User: How can a binder cover exposed aromatic rings and small nonpolar side chains while also satisfying the charges around them? That is the problem at this site on a PH domain-containing protein.

Target: MSRDERDEWLGSFLTQMEVSRLESVSVLVSSRRALGLVALLESWHSHVVRISGELDLPGSDRTAWGAYDLIAALALRSLLARGLENAEPSSLGGFKRALNDVDSRFREFTEYDESGVVRRIDSEGRPSDEWWWDRIPSSGPIRREIEQINHSSDSGHD

Starting minibinder: SARVPLPELRRHLKRLLEEYYDDPKVTFKDILRELNEETGNPFDDSYIEENSESALIAMAAELTRR

Structure prediction before any mutation:
């Protein structure tokens, strides 16, 4: 018995043999802890699905994710990118298709962040080639909260 | 009511990680709940509850990358 919809989604892109090969690819997150590349991909997928599912929620919905939950998702995507550097290119076929599926979903509900507000909120000088830091949701509760944060900063209110 | 800026949040998270990261009695969810209490709940409660321990570790590590 597999886990849930996440396992079914992953299985549509990766065979068990591919998963097994990728399970040895990890990223160090401390001197004693490493996280697997497949787990990072599944996490990115879950974040994108949740955020995209909330685009129509009203601003009064207290259960909706906010701006800092988006920042958390983007940070996780950055860690995933570094984890890819540890994989042999030949082992990445299905993985890259799965990643492109999620990245395409993220691009579909976001737009280019013309004012750079997401990067400004993060304040970490993320690499310019990490394109996900240049995206902002086109609508929804995260967009509205980002605008409120930005408005407070523009008025000199911190 | 206003959330702390992310650089301040990052400093709080670094401190909590140094204090509790290797404590087997403390989950990463516990660390993030304490962070939320200290900093005005920047993360939604459902974010903390819905994500796996691995996802939370990944996010926290990247937010506090050395």
């Amino acid at each position: 018995m597999s886990r849930d919809e996440r396992d079914e989604w992953l299985g549509s892109f990766l065979t068990q043999m591919e998963v097994s090969r990728l399970e040895s690819v990890s990223v160090l997150v401390s001197s004693r802890r490493a996280l697997g590349l497949v787990a990072l991909l599944e996490s990115w997928h879950s974040h994108v699905v949740r955020i995209s599912g909330e685009l129509d929620l009203p601003g009064s919905d207290r259960t909706a994710w906010g701006a800092y939950d988006l920042i958390a998702a983007l940070a996780l995507r950055s860690l995933l990118a570094r984890g890819l550097e540890n994989a042999e290119p030949s082992s990445l076929g299905g993985f890259k298709r799965a990643l492109n599926d999620v990245d395409s979903r993220f691009r579909e509900f976001t737009e280019y962040d013309e004012s750079g507000v997401v990067r400004r909120i993060d304040s970490e000088g993320r690499p310019s080639d990490e394109w996900w830091w240049d995206r902002i949701p086109s609508s929804g509760p995260i967009r509205r909260e980002i605008e409120q944060i930005n408005h407070s900063s523009d008025s000199g209110h911190d | 009511s206003a959330r702390v800026p992310l650089p301040e949040l990052r400093r709080h998270l670094k401190r909590l990680l140094e204090e509790y990261y290797d404590d087997p009695k403390v989950t990463f969810k516990d660390i993030l709940r304490e962070l939320n209490e200290e900093t005005g709940n920047p993360f939604d409660d459902s974010y903390i509850e819905e994500n796996s321990e691995s996802a939370l570790i990944a996010m926290a590590a990247e937010l506090t990358r050395r």

Reply: Shape and charge have to be weighed together, swap by swap. All structures here are predicted, and each verdict on binding is computed from them, not measured.

User: The binder's loop residues Val4 and Phe43 both meet target Tyr68, the first through a backbone hydrogen bond, the second by resting against it. Is Val4→Ile with Phe43→Ser predicted to be deleterious to binding?

Reply: Yes, severely. The variant has no reliably modelled position on the target. Losing the phenyl ring is a plausible cause, but the two swaps cannot be separated.

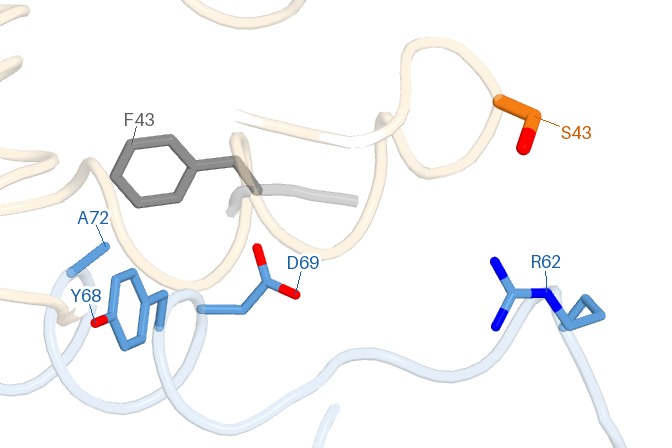
Phe43→Ser is overlaid on the earlier pose, with the old side chain gray, the new one orange, and target Arg62, Tyr68, Asp69 and Ala72 blue. These views use one predicted model apiece and draw its polar contacts as dashes; the text goes by what most predictions agree on, which may be fewer bonds.

User: Binder Pro42, in a loop, also lies against target Tyr68. Assume Pro42→Tyr is introduced. Is binding predicted to drop?

Reply: Yes, sharply, and no dependable bound arrangement emerges. Proline may hold this loop in shape, or tyrosine may be too bulky here.

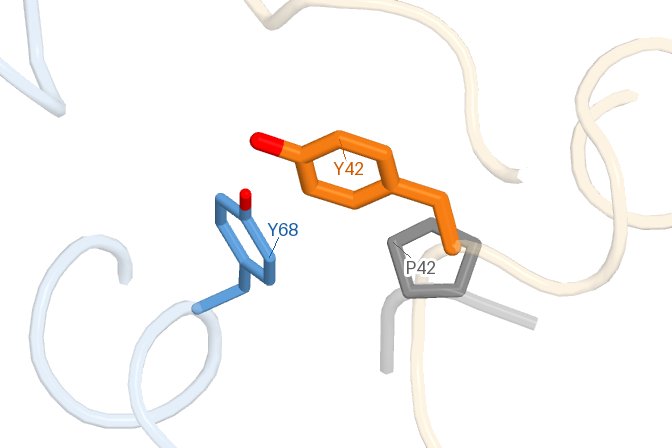
Pro42→Tyr is shown beside target Tyr68.

User: In the binder's fourth helix, Ser54 grazes target Leu35 and Ile57 leans on it. Rate Ser54→Asp with Ile57→Ala: helps, hurts, or neutral?

Reply: It helps predicted binding. Asp54 forms a salt bridge with target Arg33 and contacts Leu35, while Ala57 settles against that arginine. Binder Met59 gains target Leu76, though binder Tyr21 loses contacts with target Ser30 and Arg33. The new charge pair may work together with the room alanine leaves, but neither swap is tested alone. Both carry forward into the best design so far.

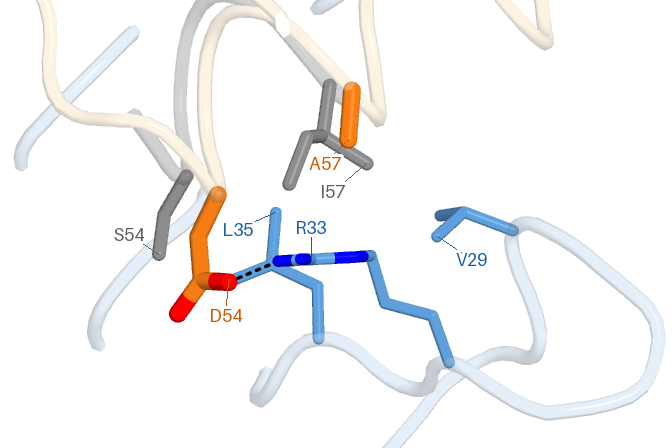
Ser54→Asp and Ile57→Ala appear with target Val29, Arg33 and Leu35.

User: Tyr47, in the binder's third helix, hydrogen-bonds to target His47 and nestles among that residue, Trp65, Asp69 and Ala72. Is Tyr47→Thr deleterious?

Reply: Yes, predicted binding is far worse. Thr47 makes only a hydrogen bond to target Asp69. Binder Glu50 also loses its salt bridge to target Arg50, and binder Leu63 leaves target Ala75. Threonine keeps a hydroxyl but probably cannot fill the ring's space.

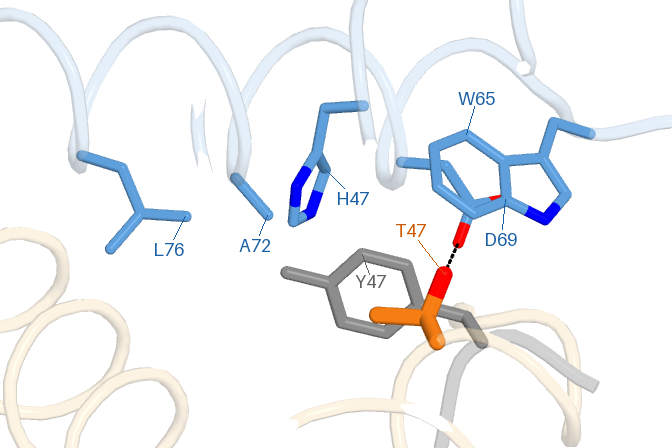
Tyr47→Thr is shown among target His47, Trp65, Asp69 and Ala72.

User: Leu63, in the binder's fourth helix, covers target Ala75. With Leu63→Val, is binding expected to fall?

Reply: Yes, it is expected to fall steeply. Val63 only skims target Ala75 and Arg126. Valine is shorter and less suited to helices, so it may fail to reach across to such a small partner.

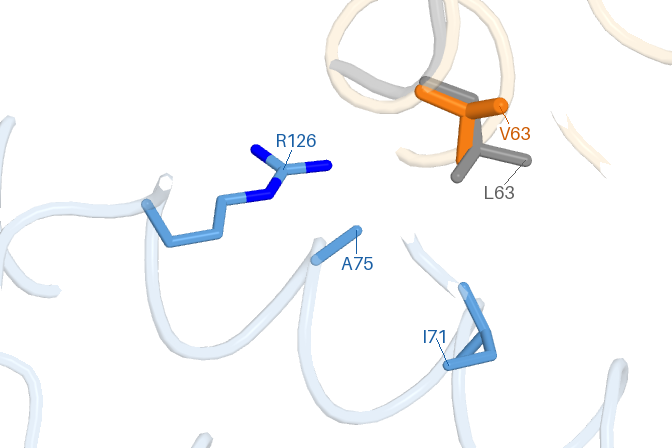
Leu63→Val appears with target Ile71, Ala75 and Arg126.

User: Binder Pro5, in the opening loop, brushes target Tyr68, and Pro7, in the first helix, brushes target Ser123. How does Pro5→Leu with Pro7→Thr rate?

Reply: It hurts badly in the prediction. Neither new residue keeps a consistent target contact, the binder shifts, and its Leu6 loses target Ile71. The prolines may matter by constraining the backbone, though their shares cannot be told apart here.

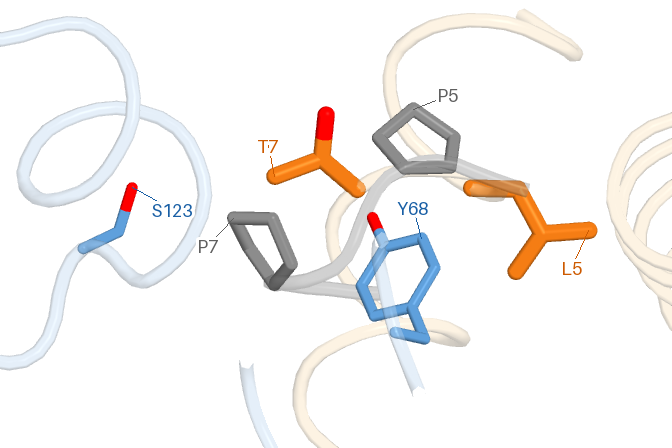
Pro5→Leu and Pro7→Thr are shown with target Tyr68 and Ser123.

User: Binder Phe43 rests on target Tyr68, and Met59, in the fourth helix, on target Ala72 and Leu76. Is Phe43→Arg with Met59→Ser deleterious?

Reply: Yes, the predicted damage is large, and the binder cannot be placed with confidence. Both swaps put polar groups where nonpolar contacts were, so either or both could be responsible.

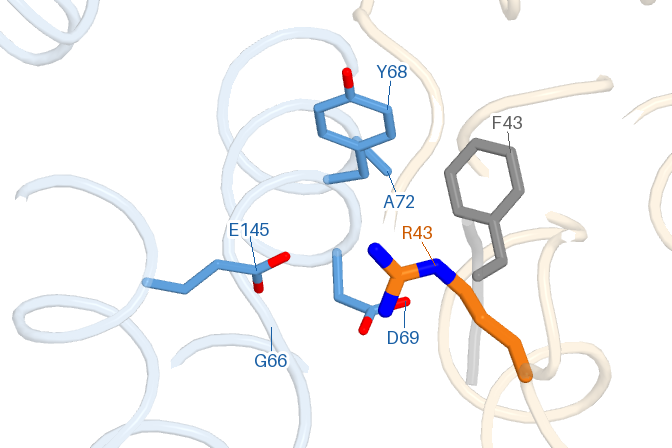
Phe43→Arg is overlaid on the earlier pose near target Tyr68, Asp69, Ala72 and Glu145.

User: Suppose binder Pro5, with its slight touch on target Tyr68, changes alone. Does Pro5→Phe lower predicted binding?

Reply: Yes, greatly. Phe5 only grazes target Tyr68, Arg120 and Ser123, and binder Leu6 loses its backbone hydrogen bond to that tyrosine. The larger ring seems to offer little in exchange for proline's rigidity.

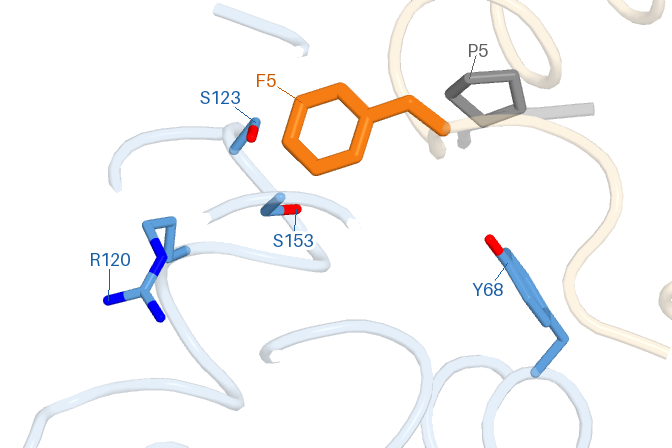
Pro5→Phe appears with target Tyr68, Arg120, Ser123 and Ser153.

User: On the binder's fourth helix, Ala61 touches target Val29, while Glu62 touches target Ala75 and forms salt bridges with Arg82 and Arg126. Does Ala61→Phe with Glu62→Trp help, hurt, or do neither?

Reply: It hurts modelled binding heavily. Phe61 meets target Ser30, and Trp62 spreads over target Ala75, Ser78, Leu79 and Arg82, but the salt bridges are gone. Added surface probably cannot replace the charge pairing, although Phe61 may share the blame.

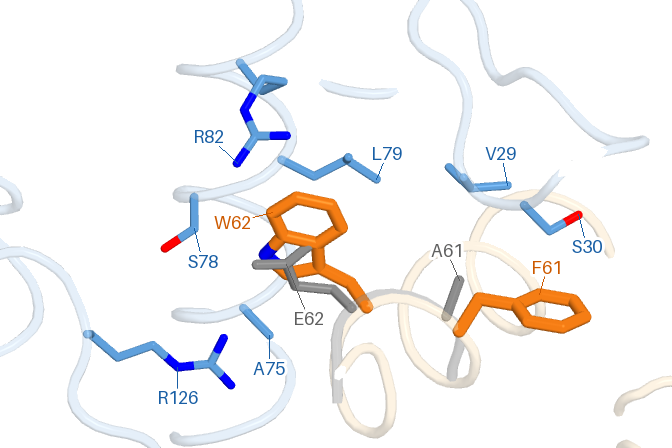
Ala61→Phe and Glu62→Trp are shown with target Val29, Ser30, Ala75, Leu79, Arg82 and Arg126.

User: Glu62→Asp keeps the binder's charge opposite target Arg82 and Arg126. Is it deleterious?

Reply: Yes, it is predicted to be much worse. Asp62 touches target Ala75 and Leu79 and pairs with Arg126, but no longer with Arg82. Binder Arg66 gains a salt bridge to target Glu124, while binder Leu6 and Leu63 lose target Ile71 and Ala75, respectively. This suggests that glutamate's reach matters as well as its charge.

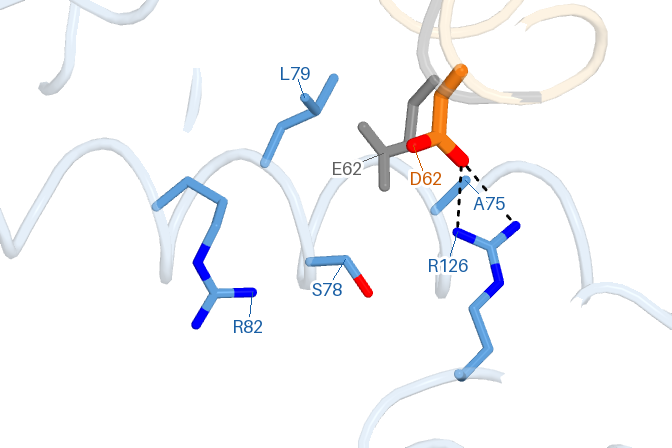
Glu62→Asp appears with target Ala75, Leu79, Arg82 and Arg126.

User: Ala55, in the binder's fourth helix, hardly reaches target Ser43 and Leu76. Assume Ala55→Glu is made. Is binding predicted to drop?

Reply: No, it is predicted to rise. Glu55 lies against target Ser43 and hydrogen-bonds to it, although binder Asp54 loses target Leu35. The longer, polar side chain likely engages a partner that alanine cannot. This swap joins the best design so far.

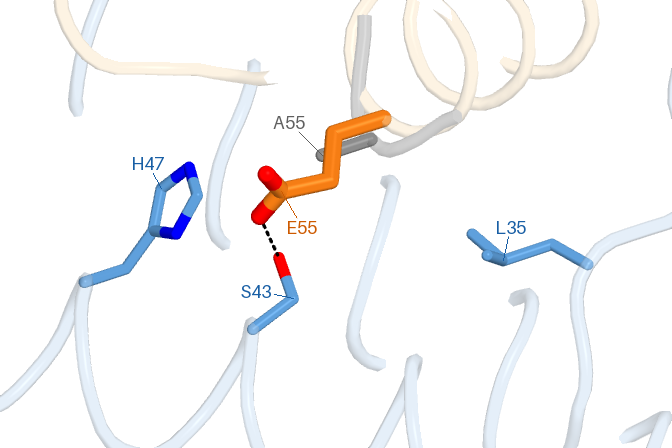
Ala55→Glu is shown with target Leu35, Ser43 and His47.

User: In that design, binder Pro5 still just brushes target Tyr68. Rate Pro5→Leu by itself: helps, hurts, or neutral?

Reply: It hurts, by a wide computed margin. Leu5 makes only glancing contact with target Tyr68, Ile149 and Ser153. The contacts do not explain the loss, but a backbone role for proline would fit this variant and the earlier ones.

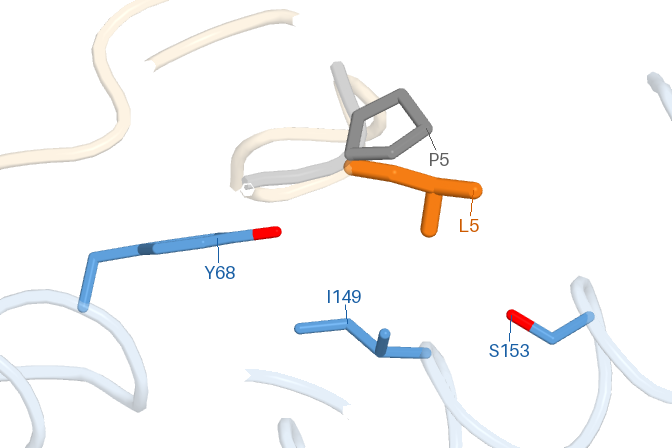
Pro5→Leu appears with target Tyr68, Ile149 and Ser153.

User: In the binder's third helix, Ser46 hydrogen-bonds to target Arg50 and Trp65, and Tyr47 sits among target His47, Trp65, Asp69 and Ala72. Is Ser46→Glu with Tyr47→Arg deleterious?

Reply: Yes, strongly so in the prediction, which yields no trustworthy complex. Losing the aromatic ring would fit the threonine result, but replacing the small serine may also contribute.

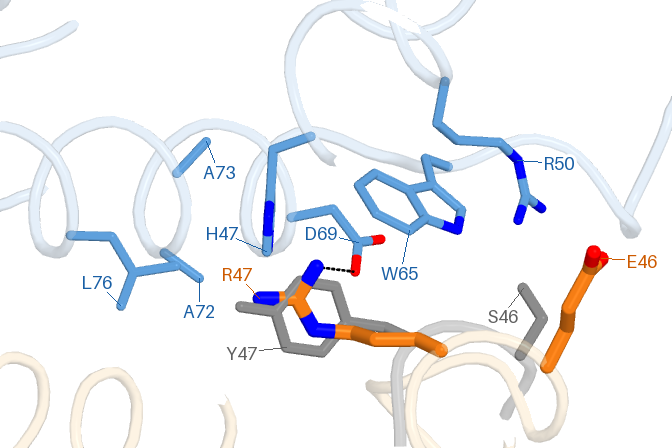
Ser46→Glu and Tyr47→Arg are shown with target His47, Arg50, Trp65, Asp69 and Ala72.

User: Leu6, in the binder's first helix, now contacts target Tyr68, Ile121 and Asp122. Given Leu6→Met, is binding expected to drop?

Reply: No, it is expected to improve. Met6 keeps those partners and adds target Ile71. Its flexible, unbranched chain probably reaches farther into this nonpolar patch. The best design so far now includes Met6.

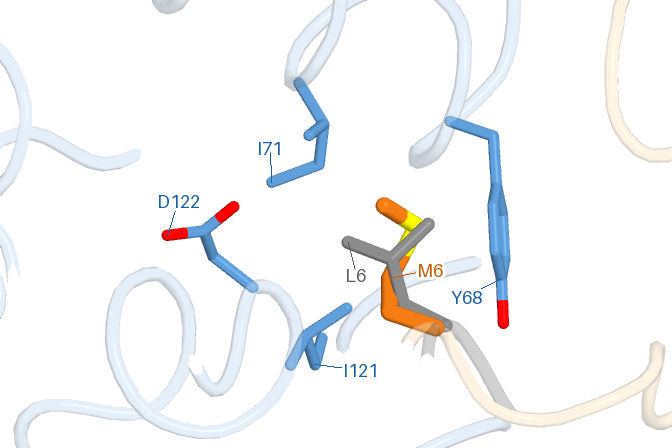
Leu6→Met appears among target Tyr68, Ile71, Ile121 and Asp122.

User: Phe43→Tyr adds a hydroxyl to the binder ring resting on target Tyr68. Does it help, hurt, or leave things level?

Reply: It hurts predicted binding greatly. Tyr43 still meets target Tyr68, but neighbouring binder Asp44 loses its backbone hydrogen bond to target Asp69. The hydroxyl may crowd the site or be costly to bury.

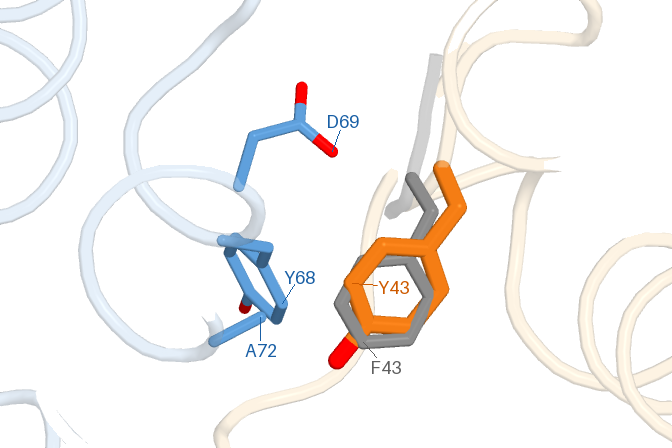
Phe43→Tyr is shown with target Tyr68, Asp69 and Ala72.

User: Leu9, in the binder's first helix, also leans on target Tyr68. Is Leu9→Val deleterious?

Reply: No, it is predicted to be about neutral. Val9 keeps that contact, while binder Met6 gains a backbone hydrogen bond to target Tyr68 and loses target Ile121. These changes may offset each other, and Leu9 stays.

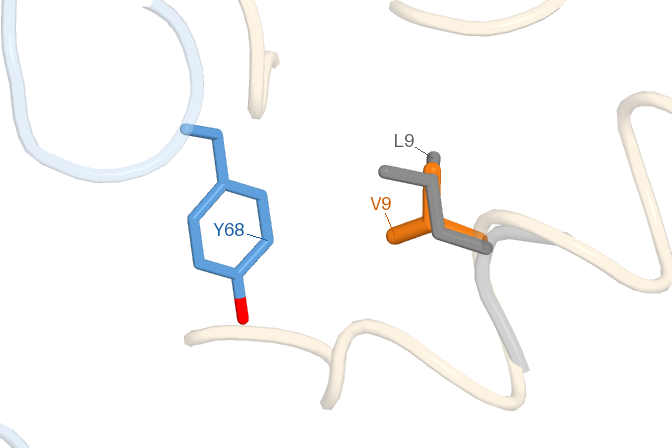
Leu9→Val appears beside target Tyr68.

User: Which variant ranks highest overall?

Reply: The one combining Leu6→Met, Ser54→Asp, Ala55→Glu and Ile57→Ala. Its predicted binding is far better than the starting design's, and its interface is modelled with confidence.

Sequence: SARVPMPELRRHLKRLLEEYYDDPKVTFKDILRELNEETGNPFDDSYIEENSEDELAAMAAELTRR

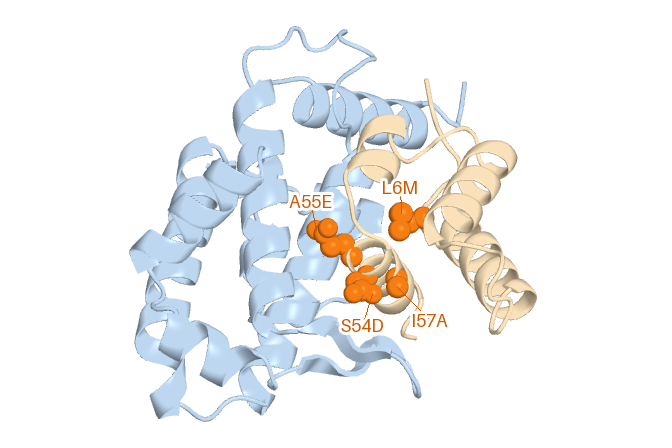
The whole final complex shows the target in pale blue, the binder in pale orange, and side chains that differ from the start as orange spheres.

User: What does this target want from a binder?

Reply: The predictions favor closely fitted nonpolar side chains around target Tyr68: on the binder, methionine at 6, proline at 42 and phenylalanine at 43, with leucine or valine at 9. They favor the ring of binder Tyr47 beside target His47 and Trp65, and the reach of binder Leu63 toward target Ala75. Binder Met59 covers target Ala72 and Leu76, though it is never changed alone.

Around that core, they favor acidic binder residues that reach their partners: Glu62 for target Arg82 and Arg126, Glu55 for target Ser43, and Asp54, together with a small Ala57, for target Arg33.

They disfavor replacing binder Pro5 despite its slight contact, giving up the ring at 47, or putting large aromatics at 61 and 62 together. Even conservative swaps call for care, since an extra hydroxyl at 43 or a shorter side chain at 62 or 63 carries a large predicted cost.